# Designing a minibinder against a bacterial phage-related protein

A tryptophan offers its broad aromatic ring from a strand of our target, a bacterial phage-related protein. Around it lie small hydrophobic side chains, a histidine and several charged residues.

Target sequence: MTGAMSEWDAHFINELAEAEFEALPIDIRAKLTRALDLLRAKGITVLAMPLARHVEGKVWELRATGRDGIGRSLYVAASGRRLLILRSFIKKTQKTPRVEIEIALKRLSEVE

Starting binder, 90 residues: QEILSMKEQLGIILKEAFEAVVKAGGTVKDLSKEERRQYRLDLKAYLAGGGSESDFSPYRENVELLLSDADEEDDENDPEFRRMKRAARQ

Modelled complex:
């Protein structure tokens, strides 16, 4: 039973997406985990800009700046107030690399 | 389970934001200038994507407050907003 006050919840689309998230540097993972915990407590407005931004099509990203770069979790929102995390990675650039977007889109297509 | 379009997610974000300020007994004027700017851009992108102001009818005052906020030409020059507006139209 969740103790969340909002109706929103986050899931990883698959075990690989979960492993990628868990492999993020500790400072970045902690920041992203806190954002997801706040989603459960306060709803989707916690994921407003600049923390979350639209990327392409239905895909959005959560961002957290850490010591060694900018961590990102690519996600989609689904009906029933569910957030599906598709791919997590760290890069130093501001722009999300095309290859990361394509990985996320492929994973999304496999469940659509 | 349907995956939400950008426009659909913006609509939910805006409705939840309006509900939150109303529950606190105020309006979007109680938010920081930066928060109001972000929601104004979200609202403009939602409308550009084919949404309607009437979709927020319980919150008509807050919609009007966001749209009457200053800096519309600054909004049009914001690269992030221009990207959002294009995406919302698809």
């Amino acid at each position: 039973m969740t103790g969340a006050m909002s109706e929103w919840d986050a899931h990883f689309i698959n075990e690989l997406a979960e492993a990628e998230f868990e492999a993020l540097p500790i400072d970045i993972r902690a920041k992203l985990t806190r954002a997801l915990d706040l989603l459960r407590a306060k709803g989707i407005t916690v994921l407003a800009m600049p923390l979350a931004r639209h990327v392409e099509g239905k895909v959005w990203e959560l961002r957290a700046t850490g010591r060694d770069g900018i961590g990102r979790s690519l996600y989609v929102a689904a009906s029933g107030r569910r957030l599906l995390i598709l791919r997590s990675f760290i890069k130093k650039t501001q722009k999300t690399p095309r290859v990361e977007i394509e990985i996320a889109l492929k994973r999304l297509s496999e469940v659509e | 389970q349907e995956i939400l379009s950008m426009k659909e997610q913006l609509g939910i974000i805006l409705k939840e934001a309006f509900e939150a300020v109303v529950k606190a007994g105020g309006t979007v004027k109680d938010l920081s200038k930066e928060e109001r700017r972000q929601y104004r851009l979200d609202l403009k992108a939602y409308l550009a994507g084919g949404g309607s102001e009437s979709d927020f009818s319980p919150y008509r005052e807050n919609v009007e407050l966001l749209l009457s906020d200053a800096d519309e030409e600054d909004d049009e020059n914001d690269p992030e907003f221009r990207r959002m507006k294009r995406a919302a139209r698809q």

The binder's N-terminal loop forms backbone hydrogen bonds with target Ala77 and Ser79. Its helix 1 covers target Trp60, His54, Ile44 and Trp8, while helix 2 reaches Met49 and helix 5 reaches Arg53 and His54. All structures and binding effects here come from computation, not measurement. Each step mutates the reference, meaning the best design so far.

## Step 1: L4K

L4K is predicted to bind far worse than the starting design. Binder Leu4, in the N-terminal loop, pairs its backbone with target Ala77 and rests against Ala77 and Ala78. With lysine, no reliable binding mode emerges, perhaps because two alanines offer its charge no partner.

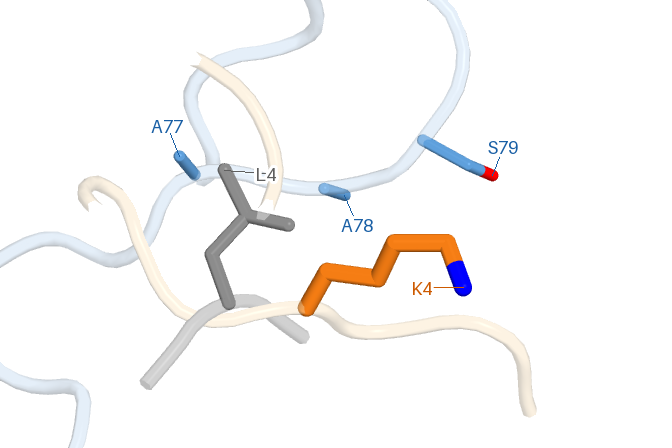
L4K beside target Ala77, Ala78 and Ser79, with the old side chain gray, the new one orange and target residues blue. Here and below, any dashes link polar atoms that lie close in one sampled model; only those that persist from model to model count as bonds in the text.

## Step 2: I3V and L4F

Together, I3V and L4F score below the reference. Binder Ile3 nestles among target Lys58, Val76, Leu108 and Glu112. Valine may underfill that space, or phenylalanine may fit poorly next door, but the variant's placement is too uncertain to tell.

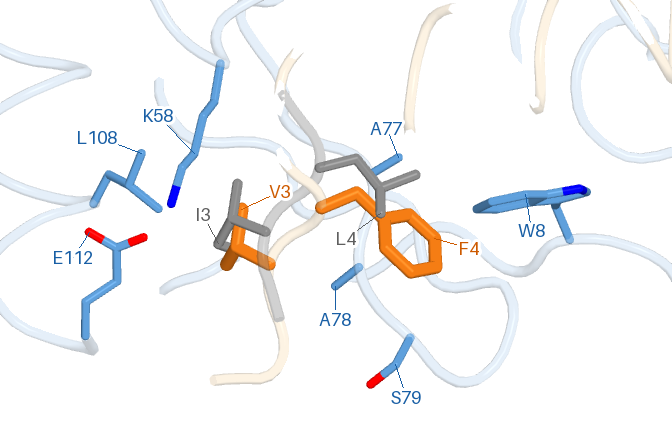
I3V and L4F with target Lys58, Ala77, Ala78, Leu108 and Glu112.

## Step 3: L4R

With L4R, the modelled interaction gets much weaker. Arginine, like lysine, brings a long, charged side chain to the spot where leucine meets the target alanines, and again the complex is poorly defined.

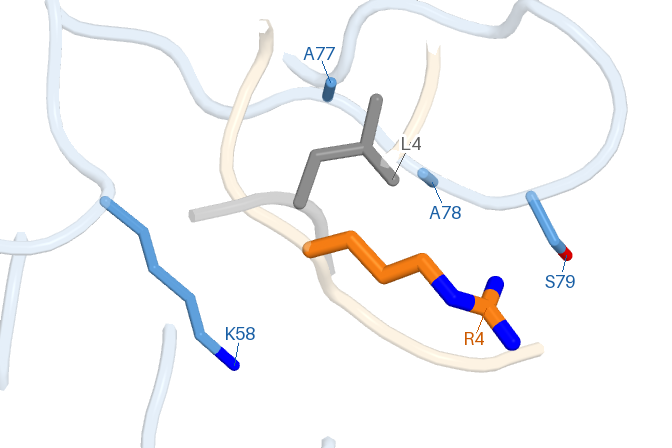
L4R near target Lys58, Ala77, Ala78 and Ser79.

## Step 4: I13M and R83W

The pair I13M and R83W scores far below the reference. Binder Ile13, in helix 1, touches target Ile44, and binder Arg83, in helix 5, hydrogen-bonds to the target's His54 backbone. The variant cannot be placed reliably, so methionine's flexibility and tryptophan's bulk both remain suspects.

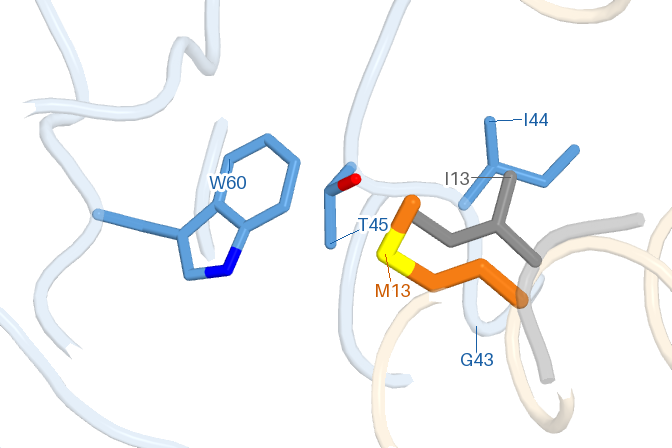
I13M with target Gly43, Ile44, Thr45 and Trp60.

## Step 5: L4S

L4S is predicted to bind much more weakly, with no settled arrangement on the target. Serine is small and uncharged, so charge alone cannot explain the losses at binder position 4. Leucine's hydrophobic shape probably helps hold the backbone against target Ala77.

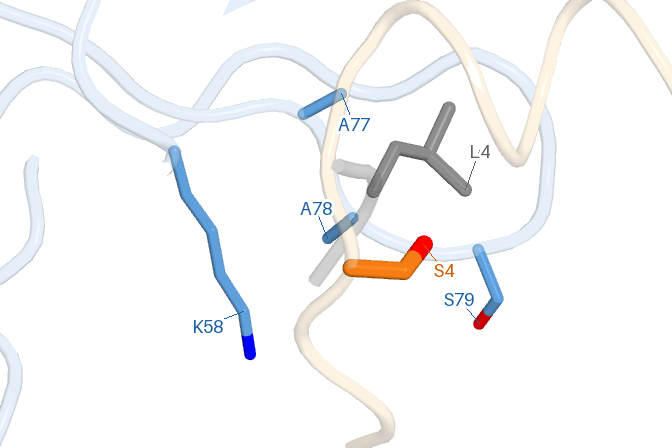
L4S beside target Lys58, Ala77, Ala78 and Ser79.

## Step 6: L4Y and Q9E

Combining L4Y with Q9E makes the modelled interaction far weaker. Binder Gln9, in helix 1, lies against target Trp60 and Ala77, where a charge could be costly to bury, and tyrosine may not reproduce leucine's fit. No trustworthy structure separates these possibilities.

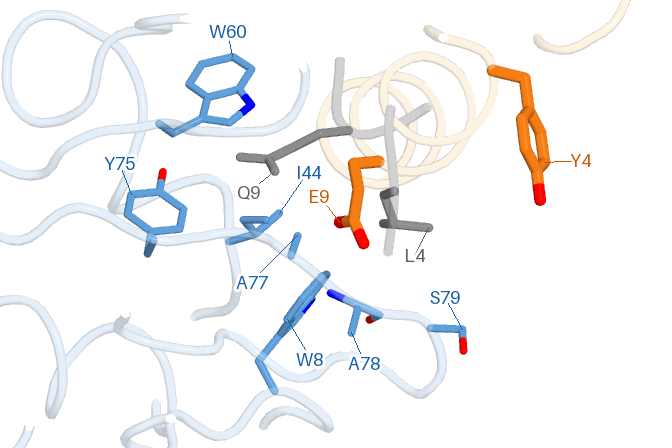
L4Y and Q9E, overlaid on the earlier design's pose, near target Trp60, Ala77 and Ala78.

## Step 7: M6L

M6L is predicted to bind far better and becomes the reference. In helix 1, leucine touches target His54 and Trp60 just as methionine does, while binder Gln38 loses contact with target Met49. The contacts alone do not explain the gain; the less flexible leucine may fit those rings more snugly.

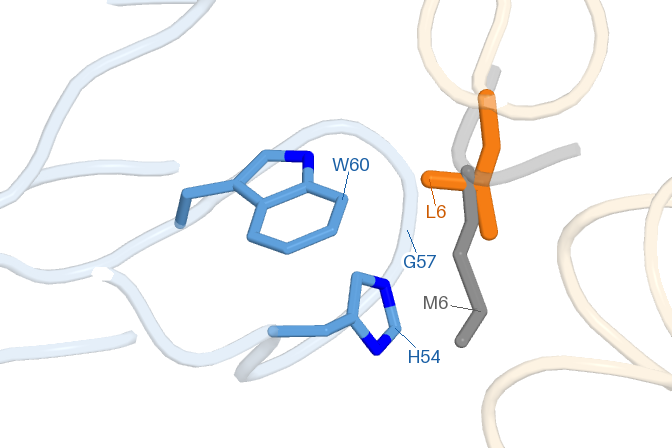
M6L with target His54, Gly57 and Trp60.

## Step 8: E35L

E35L scores below the new reference. Binder Glu35, in helix 2, only grazes target Met49, and leucine finds no lasting partner. The binder shifts, bringing its Tyr39 and Tyr46 onto target Pro50 and Leu51. Among the losses, which may outweigh these gains, binder Ile13 leaves target Trp60 and binder Glu80 gives up its salt bridge to target Arg53.

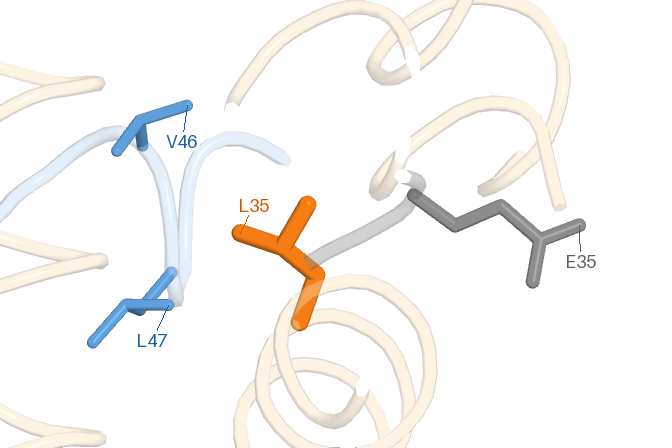
E35L near target Val46 and Leu47, with the old binder overlaid on the new pose.

## Step 9: E35I

E35I is predicted to bind far worse. Isoleucine also makes no steady contact, and the binder moves again. Helix 1 gains contacts with target Ile44 and Thr45 but loses some with Trp8, Trp60 and the Lys58 backbone. Glu35 may therefore influence how the binder sits.

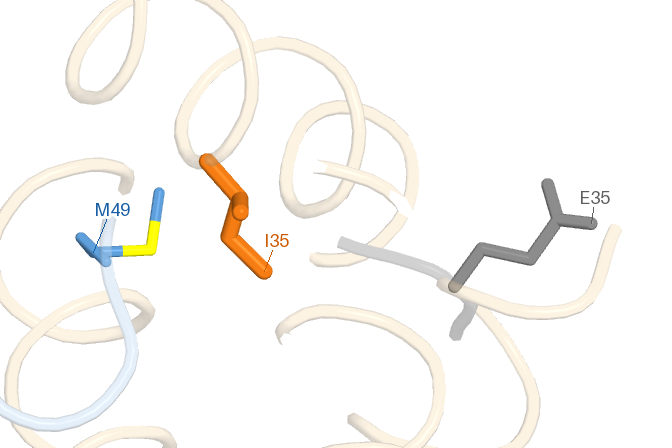
E35I near target Met49, with the old binder overlaid on the new pose.

## Step 10: L6I and I12Y

With L6I and I12Y, the modelled interaction gets weaker. Binder Ile6 keeps target His54 and Trp60 and adds Gly57 and Lys58, while Tyr12, also in helix 1, keeps target Trp8 and adds Arg81. Elsewhere, contacts with Trp60 are reshuffled and binder Arg83 loses a hydrogen bond to the target's Val55 backbone. Touching more neighbors need not mean fitting better.

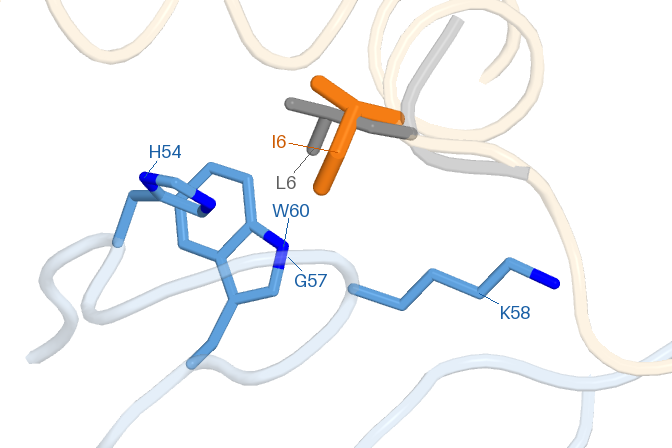
L6I with target His54, Gly57, Lys58 and Trp60.

## Step 11: E16D and E80L

E16D with E80L scores far below the reference. Binder Glu16 (helix 1) and Glu80 (helix 5) form salt bridges with target Arg81 and Arg53, respectively. Aspartate shortens one reach and leucine removes the other charge, a plausible cause, though the variant's position is unresolved.

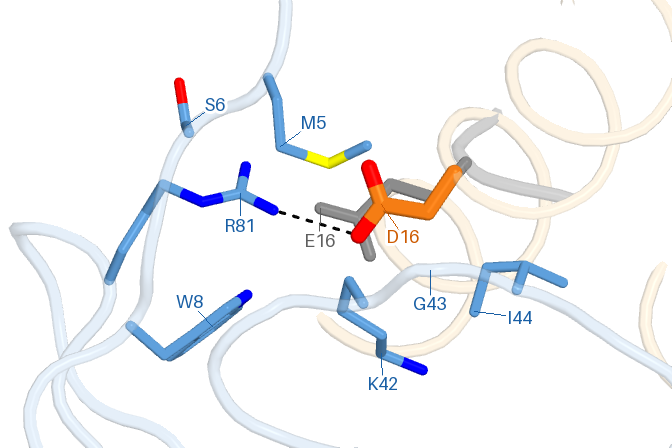
E16D near target Trp8, Lys42, Ile44 and Arg81.

## Step 12: E16N and A20V

E16N and A20V leave predicted binding about the same and are not kept. Binder residue 16 trades its salt bridge with target Arg81 for contact with Thr45, while residue 20, further along helix 1, has no steady partner in either form. That bridge therefore seems replaceable.

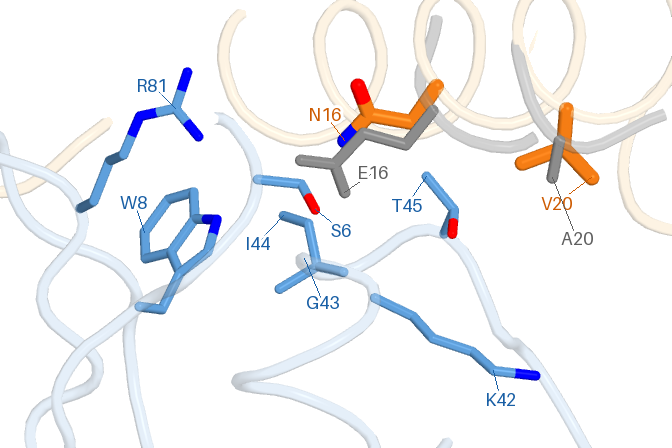
E16N and A20V with target Trp8, Ile44, Thr45 and Arg81.

## Step 13: Q9I and E35W

The design with Q9I and E35W is predicted to bind much more weakly. In the reference, binder Gln9 hydrogen-bonds to target Trp60 and the Lys58 backbone. Isoleucine touches Trp60 and Ala77, but its side chain cannot make those bonds. Binder Trp35 settles on target Met49, yet the pose shifts and binder Leu10 and Ile13 leave Trp60. Either mutation could be responsible.

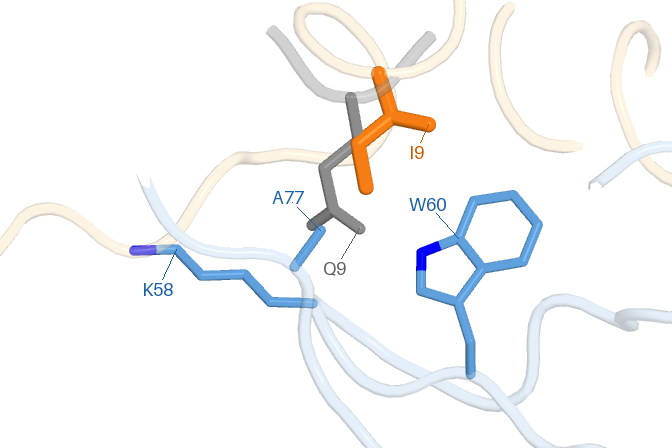
Q9I with target Lys58, Trp60 and Ala77.

## Step 14: L6Q and I12Y

L6Q plus I12Y scores far below the reference and yields no dependable complex. Step 10 shares Tyr12 and loses less, which suggests that polar glutamine is a poor partner for the rings of target His54 and Trp60.

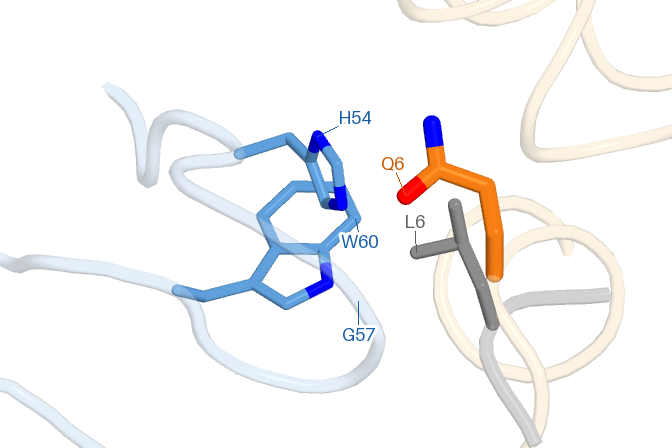
L6Q beside target His54, Gly57 and Trp60.

## Step 15: L6I

On its own, L6I is predicted to bind far worse. Isoleucine still touches target His54 and Trp60, so the difference presumably lies in shape: it branches closer to the backbone and suits helices less well than leucine. The milder loss in step 10 hints that Tyr12 partly compensates.

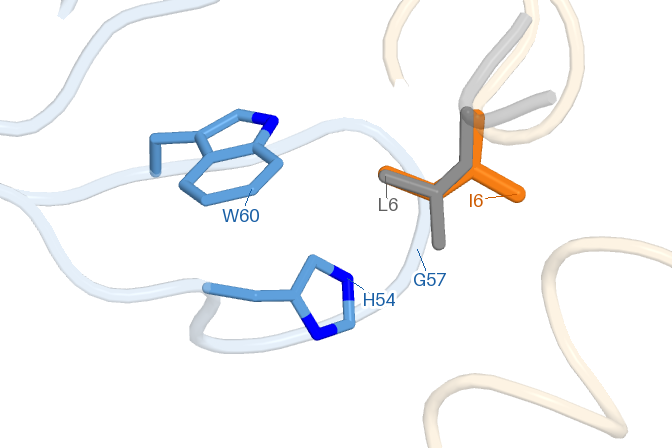
L6I beside target His54, Gly57 and Trp60.

## Step 16: E35D and A87L

The modelled interaction gets much weaker with E35D and A87L. Binder Ala87, in helix 5, sits against target Gly57, where leucine may lack room, and aspartate may unsettle helix 2. Without a credible pose, both ideas remain guesses.

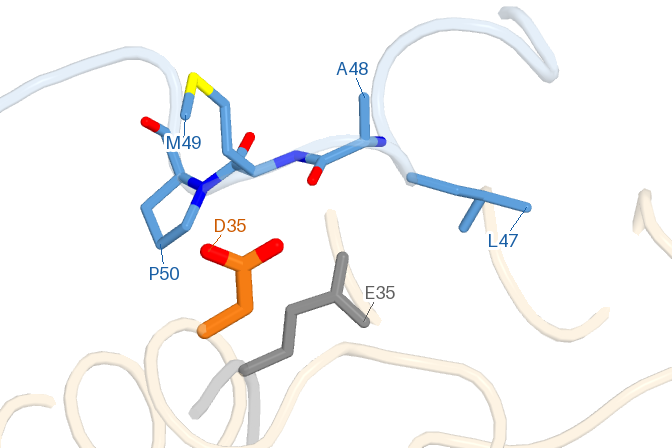
E35D near target Leu47, Ala48, Met49 and Pro50.

## Step 17: E80I

E80I is predicted to bind more weakly. The salt bridge to target Arg53 disappears, isoleucine finds nothing in its place, and binder Gln1 slips off target Arg82. This single mutation suggests that the charge pair helps the current reference.

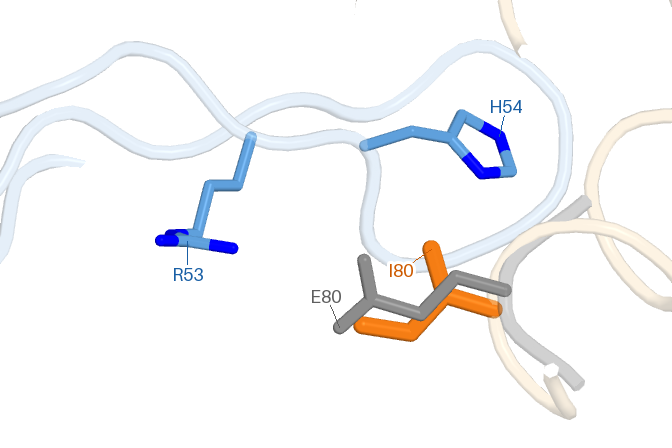
E80I with target Arg53 and His54.

## Step 18: V22E and L43A

V22E and L43A together are predicted to bind much more tightly, and both join M6L in the reference. Neither position, in helices 1 and 2 respectively, steadily touches the target before or after. Elsewhere, binder Glu16 now leans on target Trp8 and Ile44, and binder Gln38 regains target Met49. The helices may settle differently, but neither mutation can be credited alone.

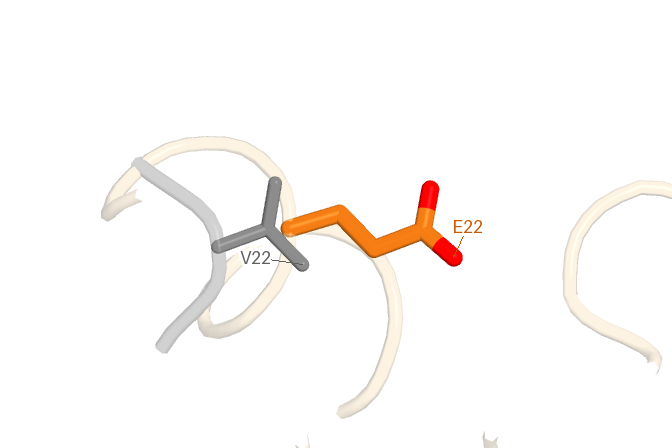
V22E, with no target residue close enough to be drawn.

## Step 19: N62Q

N62Q scores about level with the reference and is not kept. This conservative swap in helix 3 exchanges one amide for another, and neither holds a contact with the target.

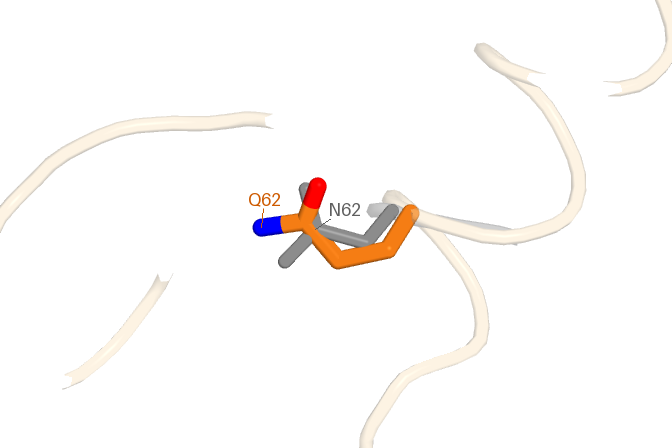
N62Q, with no target residue near enough to show.

## What this target wants

The best design comes from step 18. It carries M6L, V22E and L43A and is predicted to bind far better than the start, with a confidently modelled interface.

Final sequence: QEILSLKEQLGIILKEAFEAVEKAGGTVKDLSKEERRQYRLDAKAYLAGGGSESDFSPYRENVELLLSDADEEDDENDPEFRRMKRAARQ

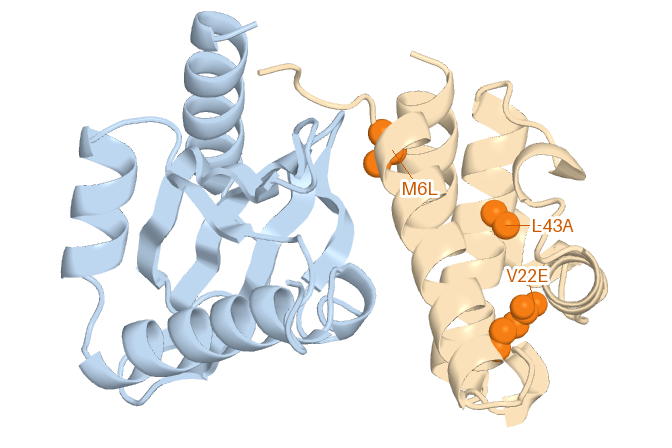
The final complex, with the target pale blue, the binder pale orange and side chains that differ from the start as orange spheres.

The predictions favor an N-terminal loop whose backbone pairs with target Ala77 and Ser79, supported by binder Ile3 and Leu4. At position 4, positive charges and serine fare much worse; aromatic rings also lose, though they appear only alongside other mutations.

Around target Trp60, they favor leucine at binder position 6 over methionine, isoleucine or glutamine. The best model surrounds that ring with hydrophobic Leu10 and Ile13 and a hydrogen-bonding Gln9. Binder Ile12 covers target Trp8, and binder Glu16 engages target Trp8, Ile44 and Arg81, although asparagine there is tolerated alongside A20V.

At the edges, the predictions favor keeping binder Glu35 and Glu80 over hydrophobic replacements, even though neither is among the final model's main contacts, and perhaps keeping Ala87 small. They also favor Glu22 with Ala43, a pair that appears to help from outside the interface.